Researcher: The target is a thioesterase domain-containing protein from Xylariaceae, possibly just one domain of it.

Target sequence: MHGGCISTVFDICTTFPLQMISRPGFWQYGGVSRTLNVTYLRPVRVGTTVDIECEVVHAGQRLSSLRGVMRAATTDGTEGPVLAICEHNKANTDPPAPKL

Starting antibody Fv, numbered sequentially along each chain: VH: EVQLVESGAEVKKPGASVKVSCKASGYDIAFYPTHWVRQAPGQRLEWMGWIFAKIDFSKYSQKFQDRVTITRDTSASTAYMELSSLRSEDTAIYYCARILRPENHRVSIYSGAALDYWGQGTLVTVSS VL: QSALTQPASVSGSPGQSITISCTGTSSDVRKLKSVSWFQQHPGKAPKLMLYDDSKRPSGVSSRFSGSKSGNTASLTISGLQAEDEADYYCSSSGRSMGPVFGGGTKLTVL

Computed backbone of the complex, before any changes:
């Protein structure tokens, strides 16, 4: 699997939990990426099934920090080795709150 | 107060379709994924799919993906589940349920297993 | 195929403690993640009793507690009462980003 494919998967998957905590006036429109940093720890071969865990580390009014971990999937229910990790920072694009 | 109210019971013939509605009150349905879960008589709960209206995203279980369509009307605060090509084994109670809103910023995509409010259930009976 | 295994039934006397287990058993279920527990009385919708392995929603009695070790989660009900008689389901996140439910456990209070 190419590094660009892995980066795209992380971009999508790390943004998803941010959308789950959004509401009117708080990341309503999901923001835009400021940085997307992927560290490749082990090769991901074509056809490999992976598990991806993503979380919101912090979400403030203007900036958010998201994290993802990609592991090899196993068939026995145990956690596989970490293949890649991601740090993803976003900027909020919501319009300013009404003053009144 | 959070409440989910489903449409009334339905009786259908094999091969027909059914569309169950789920009207939400007390919260903005666009910001909470809505899940659909069914339960055949004497059987376990079975997840069918979910919709997250805010991002226009839906996901279906592999078992149902060829026959289920989950939609919403955000202005009516209502989610819908339509199941086509009905068979007798589709006789079940169909529930809509809301995901529990995370209490803090450390949210995993796997937190979606917490369904804190449920509709009353809609019995769909498929018989010849 | 059940991805989560629960005992079919458990029983206890009023005032006792009982434990219901939930074990992941298939490749569709990742290592148990964010386990929830639901109580279902006959003819009623399920009610969320625990989430994120051990957290209680507002209004749920502290008699209900949860734990997880390895690939097994447990629901413990202390001070068992007649109204606790119900079906109990565990759930965990599946690989498809939706919940996977256990087969259910019928709790009888004797």
């Amino acid at each position: 699997m190419h590094g660009g494919c892995i980066s795209t998967v992380f971009d999508i998957c790390t943004t998803f939990p941010l959308q789950m905590i959004s509401r009117p006036g708080f990341w309503q429109y999901g923001g835009v990426s400021r940085t997307l940093n992927v560290t490749y720890l082990r090769p991901v071969r074509v056809g490999t099934t992976v598990d991806i865990e993503c979380e919101v580390v912090h979400a403030g009014q203007r900036l958010s920090s998201l994290r993802g971990v990609m592991r090899a999937a196993t068939t026995d229910g145990t956690e596989g080795p970490v293949l890649a990790i991601c740090e993803h920072n976003k900027a909020n694009t919501d319009p300013p709150a009404p003053k009144l | 107060e959070v409440q989910l109210v489903e449409s009334g019971a339905e009786v259908k013939k094999p091969g027909a379709s059914v569309k169950v509605s789920c009207k939400a009150s007390g919260y903005d349905i666009a910001f909470y994924p809505t899940h659909w879960v069914r339960q055949a008589p004497g059987q376990r709960l079975e997840w069918m799919g979910w919709i997250f209206a805010k991002i226009d995203f839906s996901k279906y279980s592999q078992k149902f993906q060829d026959r289920v369509t989950i939609t919403r009307d955000t202005s009516a605060s209502t989610a819908y589940m339509e199941l086509s090509s009905l068979r007798s084994e589709d006789t079940a109670i169909y529930y809509c349920a809301r995901i529990l809103r995370p209490e803090n910023h450390r949210v995993s995509i796997y937190s979606g297993a917490a369904l804190d409010y449920w509709g009353q259930g809609t019995l769909v009976t498929v018989s010849s | 195929q059940s991805a989560l295994t629960q005992p079919a039934s458990v029983s206890g006397s009023p005032g006792q403690s009982i434990t219901i287990s939930c074990t992941g058993t298939s490749s569709d279920v990742r290592k148990l993640k964010s386990v929830s527990w639901f109580q279902q009385h006959p003819g009623k919708a399920p009610k969320l009793m625990l989430y994120d392995d051990s957290k209680r929603p507002s209004g749920v009695s502290s008699r209900f507690s949860g734990s997880k070790s390895g690939n097994t989660a447990s629901l413990t009900i202390s001070g068992l009462q007649a109204e606790d008689e119900a079906d109990y389901y565990c759930s965990s996140s599946g690989r498809s980003m939706g919940p996977v439910f256990g087969g259910g456990t019928k709790l009888t209070v004797l």

Modeller: All structures and binding outcomes here are computed rather than measured.

Researcher: The first candidate is light-chain R30E. This CDR-L1 arginine forms salt bridges with the target's D51 and E53. What happens?

Modeller: It is expected to be a weaker binder, so the starting design remains the current lead. No reliable pose emerges. Glutamate cannot reproduce arginine's interactions and would probably be repelled by those acidic residues.

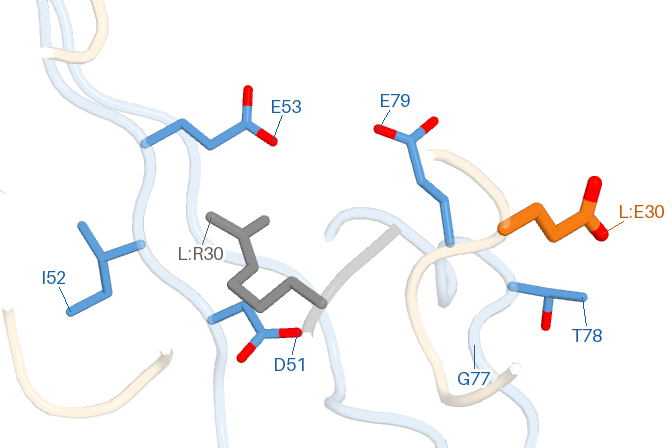
Light-chain R30E laid onto the earlier pose near target D51 and E53, with the old side chain gray, the new one orange and target residues blue. Dashes in these pictures mark polar contacts in a single prediction; the text goes by what most predictions agree on, which may be fewer bonds.

Researcher: Next come heavy-chain D28E and F52L with light-chain R95H. On the target, D28 grazes P24, F52 rests against F16, Q19 and M20, and R95 pairs with D51.

Modeller: Weaker binding is expected, and the pose is uncertain. Leucine offers less surface than phenylalanine, and histidine is mostly uncharged, so either could contribute.

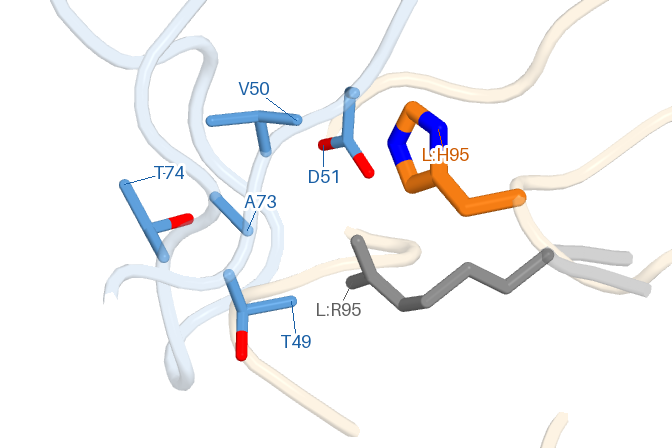
Light-chain R95H laid onto the earlier pose near target D51.

Researcher: What about heavy-chain F57M and R106L with light-chain S27F? F57 lies against target F16, and S27 brushes target T75. R106 forms a salt bridge with target E55 but sits near the target's positive R67.

Modeller: This too is expected to bind more weakly. Without a dependable pose, the contacts cannot tell us which change is responsible.

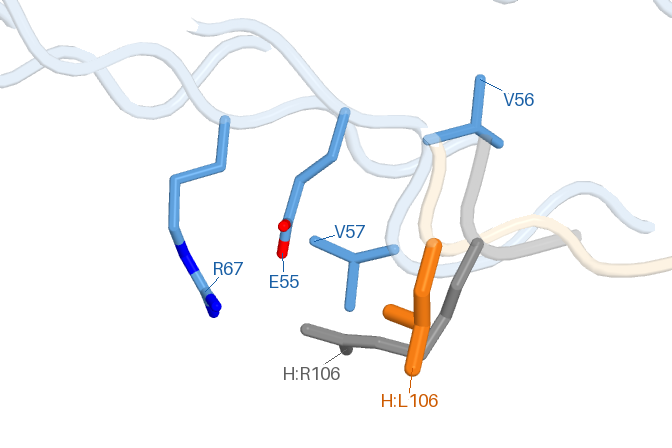
Heavy-chain R106L with target E55, V56, V57 and R67.

Researcher: Suppose light-chain R30, the partner of target D51 and E53, changes alone through R30K.

Modeller: The expectation is a weaker binder, again with no settled pose. Lysine keeps the charge, so arginine's reach and broad, hydrogen-bonding guanidinium group probably matter too.

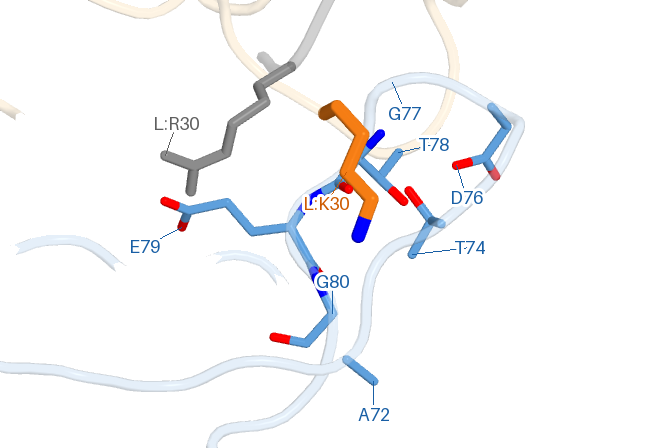
Light-chain R30K laid onto the earlier pose near target G77, T78 and E79.

Researcher: Now take heavy-chain F31Y, L100R and R101K. F31 covers the target's loop at S22, R23, P24 and Q28. L100 has no stable contact, and R101 sits near the target's like-charged R23.

Modeller: This candidate is expected to be a stronger binder and becomes the current lead. Y31 still covers target S22 to P24, R100 makes no lasting contact, and K101 hydrogen-bonds to the backbone of target M20 and S22. Trading repulsion for hydrogen bonds may help, though no change is isolated. Light-chain K33 loses its salt bridge to target E79.

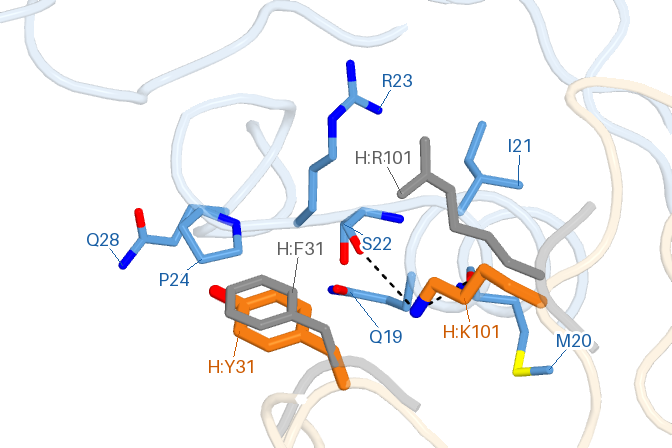
Heavy-chain F31Y and R101K with target M20, S22, R23 and P24.

Researcher: On that lead, consider heavy-chain P33I, F57Q and H105K. P33 contacts target M20, while F57 and H105 only skim target F16 and V56, respectively.

Modeller: Stronger binding is expected, so all three carry forward. I33 and light-chain M97 now pack against target F16, and heavy-chain N104 reaches target F26, although heavy-chain V107 leaves target P17. Q57 and K105 touch little or nothing. Better nonpolar coverage of the target's helix is a plausible reason.

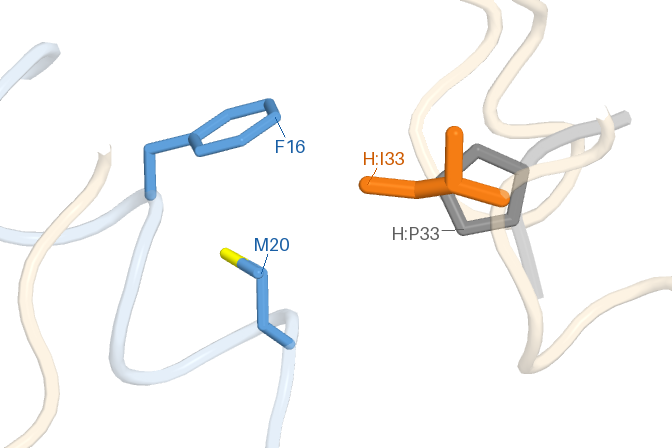
Heavy-chain P33I with target F16 and M20.

Researcher: In CDR-H3, what do heavy-chain N104D, S108T and I109P do? N104 contacts target F26 and hydrogen-bonds to the A59 backbone. S108 grazes target C54 and E55. I109 rests on target P17 and shares a backbone hydrogen bond with C54.

Modeller: They are expected to make a weaker binder. D104 loses its contacts, and T108 touches only lightly. P109 packs against target F16 and P17, but proline has no amide hydrogen to donate, which may explain the missing C54 bond.

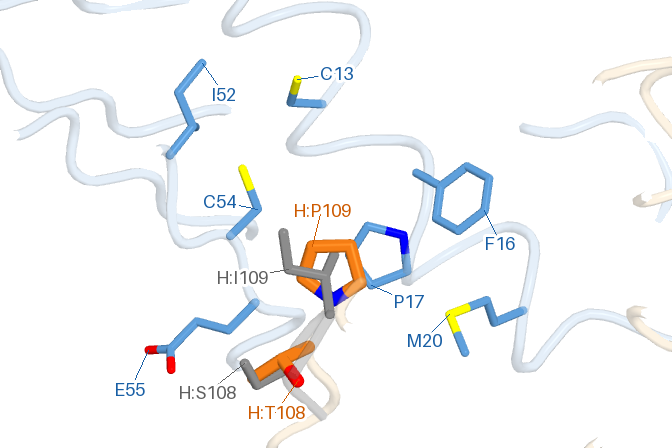
Heavy-chain I109P and S108T with target F16, P17, C54 and E55.

Researcher: And heavy-chain Q57R alone? The glutamine just brushes target F16.

Modeller: Expected binding is about unchanged, and the current lead keeps Q57. Arginine merely grazes target I12, suggesting a peripheral position.

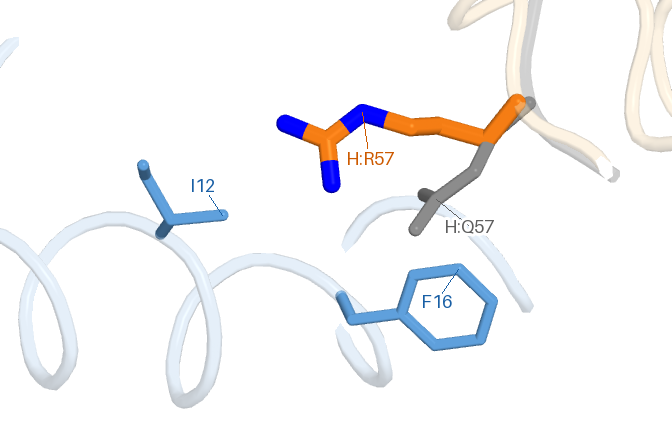
Heavy-chain Q57R with target I12 and F16.

Researcher: Another candidate combines heavy-chain N104Q and Y110L with light-chain R95Y. N104 holds target F26 and A59, Y110 leans on target E53, and R95 forms its salt bridge with target D51.

Modeller: That is expected to be a much weaker binder. Q104 only skims target I21, L110 has no steady partner, and Y95 hardly reaches target D51. Heavy-chain I55 also leaves target Q19. These losses probably add up.

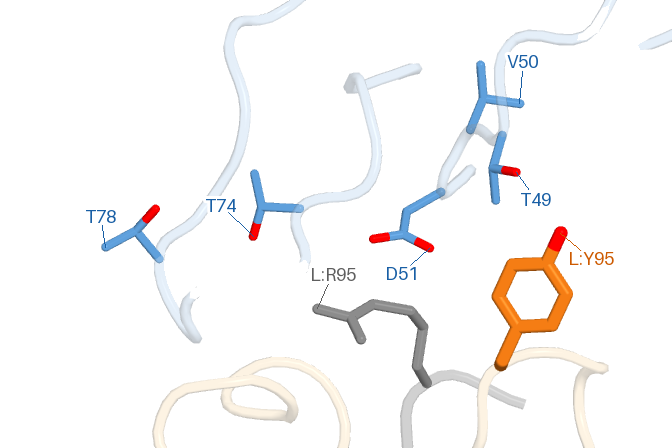
Light-chain R95Y with target D51 and its neighbours.

Researcher: How does heavy-chain Y31L fare? In the current lead, the tyrosine spans target S22, R23, P24 and Q28.

Modeller: Much weaker binding is expected. Leucine retains only target P24. Heavy-chain N104 also loses target F26, while heavy-chain Y110 gains a hydrogen bond to the target's I52 backbone. A broad, flat ring seems to cover this loop better than a branched side chain.

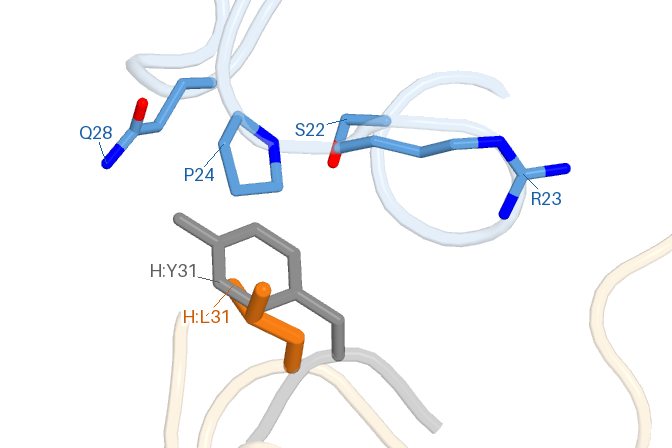
Heavy-chain Y31L with target S22, R23, P24 and Q28.

Researcher: What about heavy-chain Y31D, against that same loop?

Modeller: It is also expected to be a far weaker binder, with no trustworthy pose. Target R23 is positive, but any attraction apparently cannot replace the ring's packing.

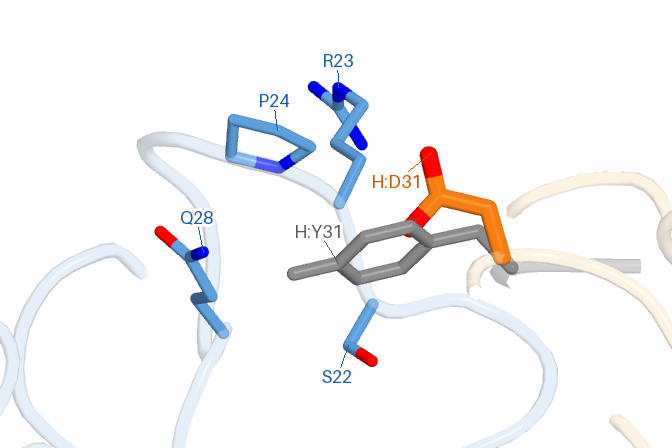
Heavy-chain Y31D with target S22, R23, P24 and Q28.

Researcher: Take heavy-chain N104D, K105E and I109S. N104 contacts target F26 and A59, K105 has no steady partner, and I109 engages target P17 and C54.

Modeller: The three together are expected to weaken binding. D104 disengages, and E105 brushes target V56, H58 and A59. S109 keeps the backbone bond to target C54 and adds another hydrogen bond there, but gives up P17. Heavy-chain P102 also loses target M20. The lost packing may outweigh the extra bond.

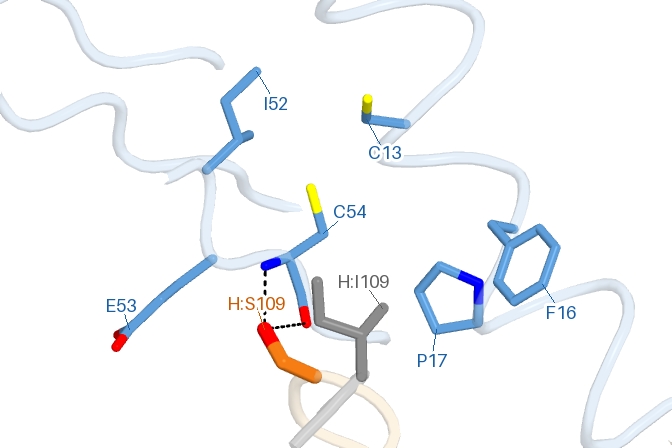
Heavy-chain I109S with target P17 and C54.

Researcher: What follows from heavy-chain R106Q? The arginine packs against target E55 and forms a salt bridge with it, close to target R67.

Modeller: A stronger binder is expected, and it becomes the current lead. Q106 makes backbone-to-backbone hydrogen bonds with target V56 and V57, and heavy-chain N104 gains one with target A59. Removing the repulsion from R67 may let CDR-H3 settle along the target's strand, outweighing the lost salt bridge. Leucine also removed that charge earlier, but its two accompanying changes prevent a direct comparison.

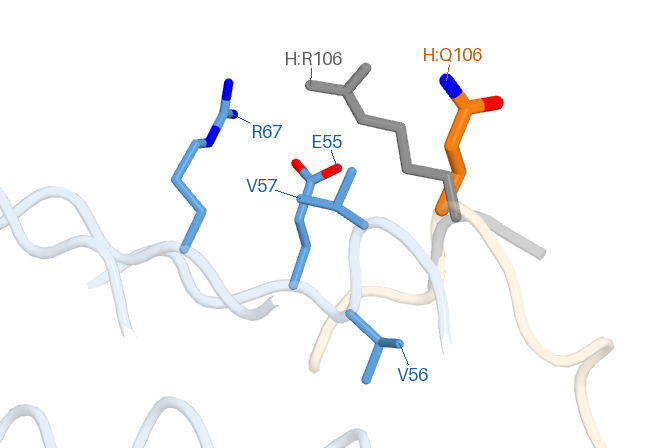
Heavy-chain R106Q with target E55, V56, V57 and R67.

Researcher: From there, consider heavy-chain N104E, V107A and S108T. N104 holds target F26 and A59. V107 contacts target I21 and bonds to the V56 backbone. S108 lightly touches target P17, M20, C54 and E55.

Modeller: Binding is expected to stay about the same, so none is kept. E104 packs on target A59 without the hydrogen bonds, A107 packs on target V56 and keeps its backbone bond, and T108 meets target E55. The new packing may offset the losses, which include heavy-chain Q106's bond to target V57.

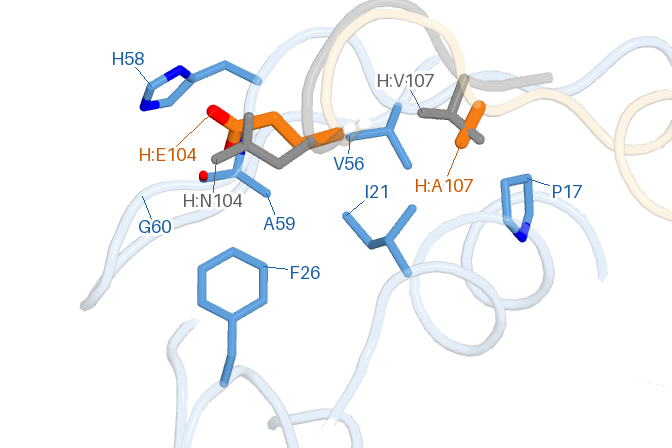
Heavy-chain N104E and V107A with target I21, F26, V56 and A59.

Researcher: And heavy-chain D28N, V107S and G112D? D28 has no stable contact, V107 engages target I21 and V56, and G112 grazes target M20.

Modeller: This candidate is expected to bind much more weakly. N28 remains free, S107 only brushes target A59, and D112 grazes target M20. Heavy-chain P102 loses target M20, and heavy-chain N104 loses target F26 and its backbone pairing with A59. Polar groups beside a nonpolar patch may unseat the loop, though the changes cannot be separated.

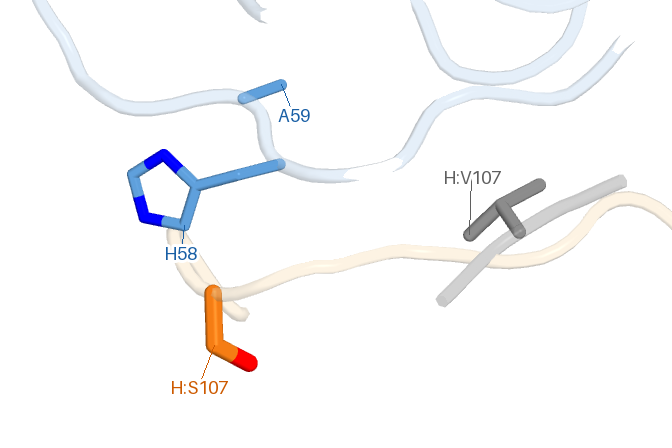
Heavy-chain V107S near target H58 and A59, with the old binder laid onto the new pose.

Researcher: What does heavy-chain I33K do? The isoleucine sits against target F16.

Modeller: It is expected to give a much weaker binder. Lysine contacts target M20 instead, light-chain M97 loses target F16, and heavy-chain Q106 loses its bond to target V57. Placing a charge among these hydrophobic side chains is probably costly.

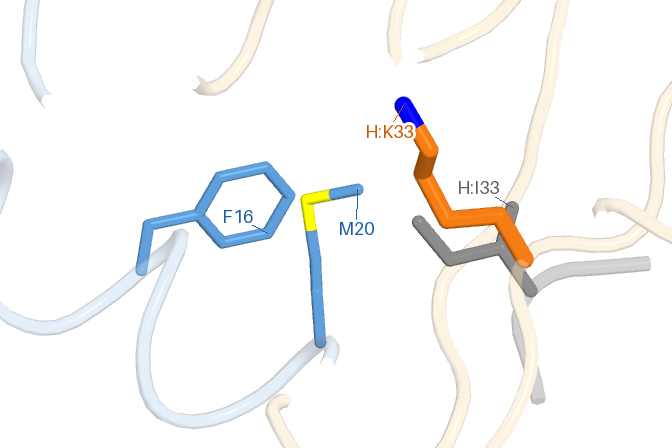
Heavy-chain I33K with target F16 and M20.

Researcher: Consider heavy-chain F52V and K54Q with light-chain D28G. F52 covers target F16, Q19 and M20. K54 hydrogen-bonds to target Q19, S22 and the Q28 backbone. Light-chain D28 skims target G77.

Modeller: Far weaker binding is expected. V52 reaches only target Q19, Q54 rests on target Q28 and Y29 without those hydrogen bonds, and G28 has no steady contact. Heavy-chain I55 leaves the target's helix, while heavy-chain I99 gains contacts there. Losing both the ring and the hydrogen bonds probably disrupts CDR-H2's grip.

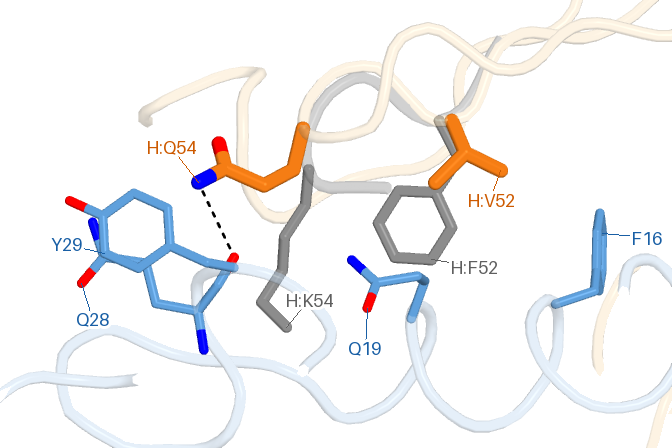
Heavy-chain K54Q and F52V near target F16, Q19, Q28 and Y29, with the old binder laid onto the new pose.

Researcher: What about heavy-chain I99L, where the isoleucine has no steady target contact?

Modeller: The result is expected to be a weaker binder. Leucine grazes target M20 and some packing appears elsewhere, but heavy-chain N104 and Q106 lose their backbone pairing with target A59, V56 and V57. Isoleucine may help shape CDR-H3 from its base.

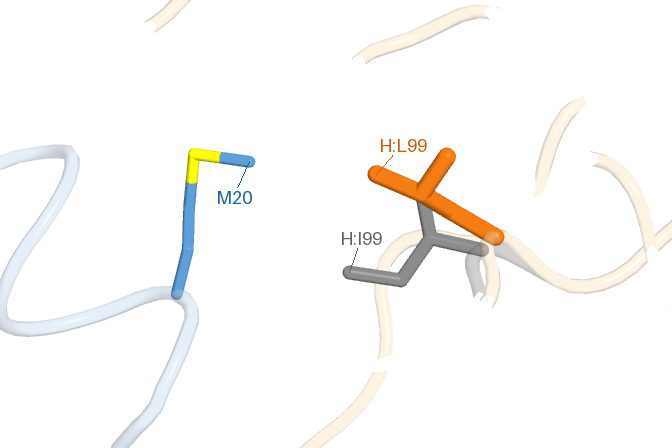
Heavy-chain I99L with target M20.

Researcher: Which design is best overall?

Modeller: The current lead, with heavy-chain F31Y, P33I, F57Q, L100R, R101K, H105K and R106Q and the original light chain. It is expected to be a much stronger binder than the start, with moderate confidence in the predicted interface.

Final sequence: VH: EVQLVESGAEVKKPGASVKVSCKASGYDIAYYITHWVRQAPGQRLEWMGWIFAKIDQSKYSQKFQDRVTITRDTSASTAYMELSSLRSEDTAIYYCARIRKPENKQVSIYSGAALDYWGQGTLVTVSS VL: QSALTQPASVSGSPGQSITISCTGTSSDVRKLKSVSWFQQHPGKAPKLMLYDDSKRPSGVSSRFSGSKSGNTASLTISGLQAEDEADYYCSSSGRSMGPVFGGGTKLTVL

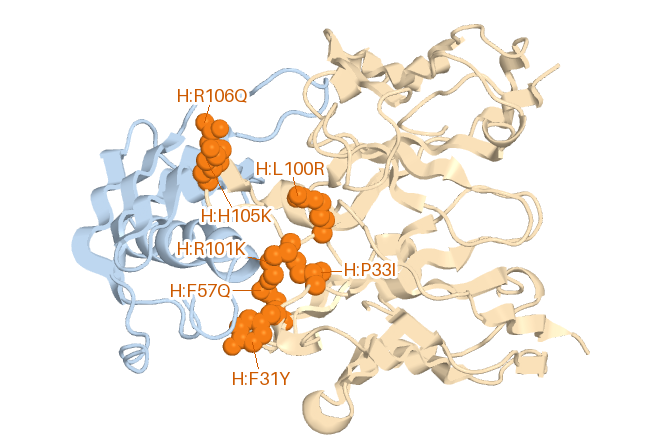
The final complex, with the target pale blue, the binder pale orange and side chains that differ from the start as orange spheres.

Researcher: What does this target want from a binder?

Modeller: The predictions favor nonpolar coverage of the target's helix from F16 to I21, supplied by heavy-chain I33, W50, F52, I55, P102 and I109 and light-chain M97. The adjoining loop suits an aromatic ring at heavy-chain 31, with heavy-chain K54 and K101 donating hydrogen bonds.

They also favor CDR-H3 backbone pairing with target C54, V56, V57 and A59, supported by isoleucine at heavy-chain 99 and glutamine at 106. Light-chain K33 and R95 supply positive partners for target E53 and D51. Light-chain 30 prefers arginine in the starting design, though it ends up against target G77 and T78.

The things to avoid, on these predictions, are a charge at heavy-chain 33, losing the ring at heavy-chain 31, arginine at heavy-chain 106 beside target R67, and changes that pull CDR-H3 off the target's strand.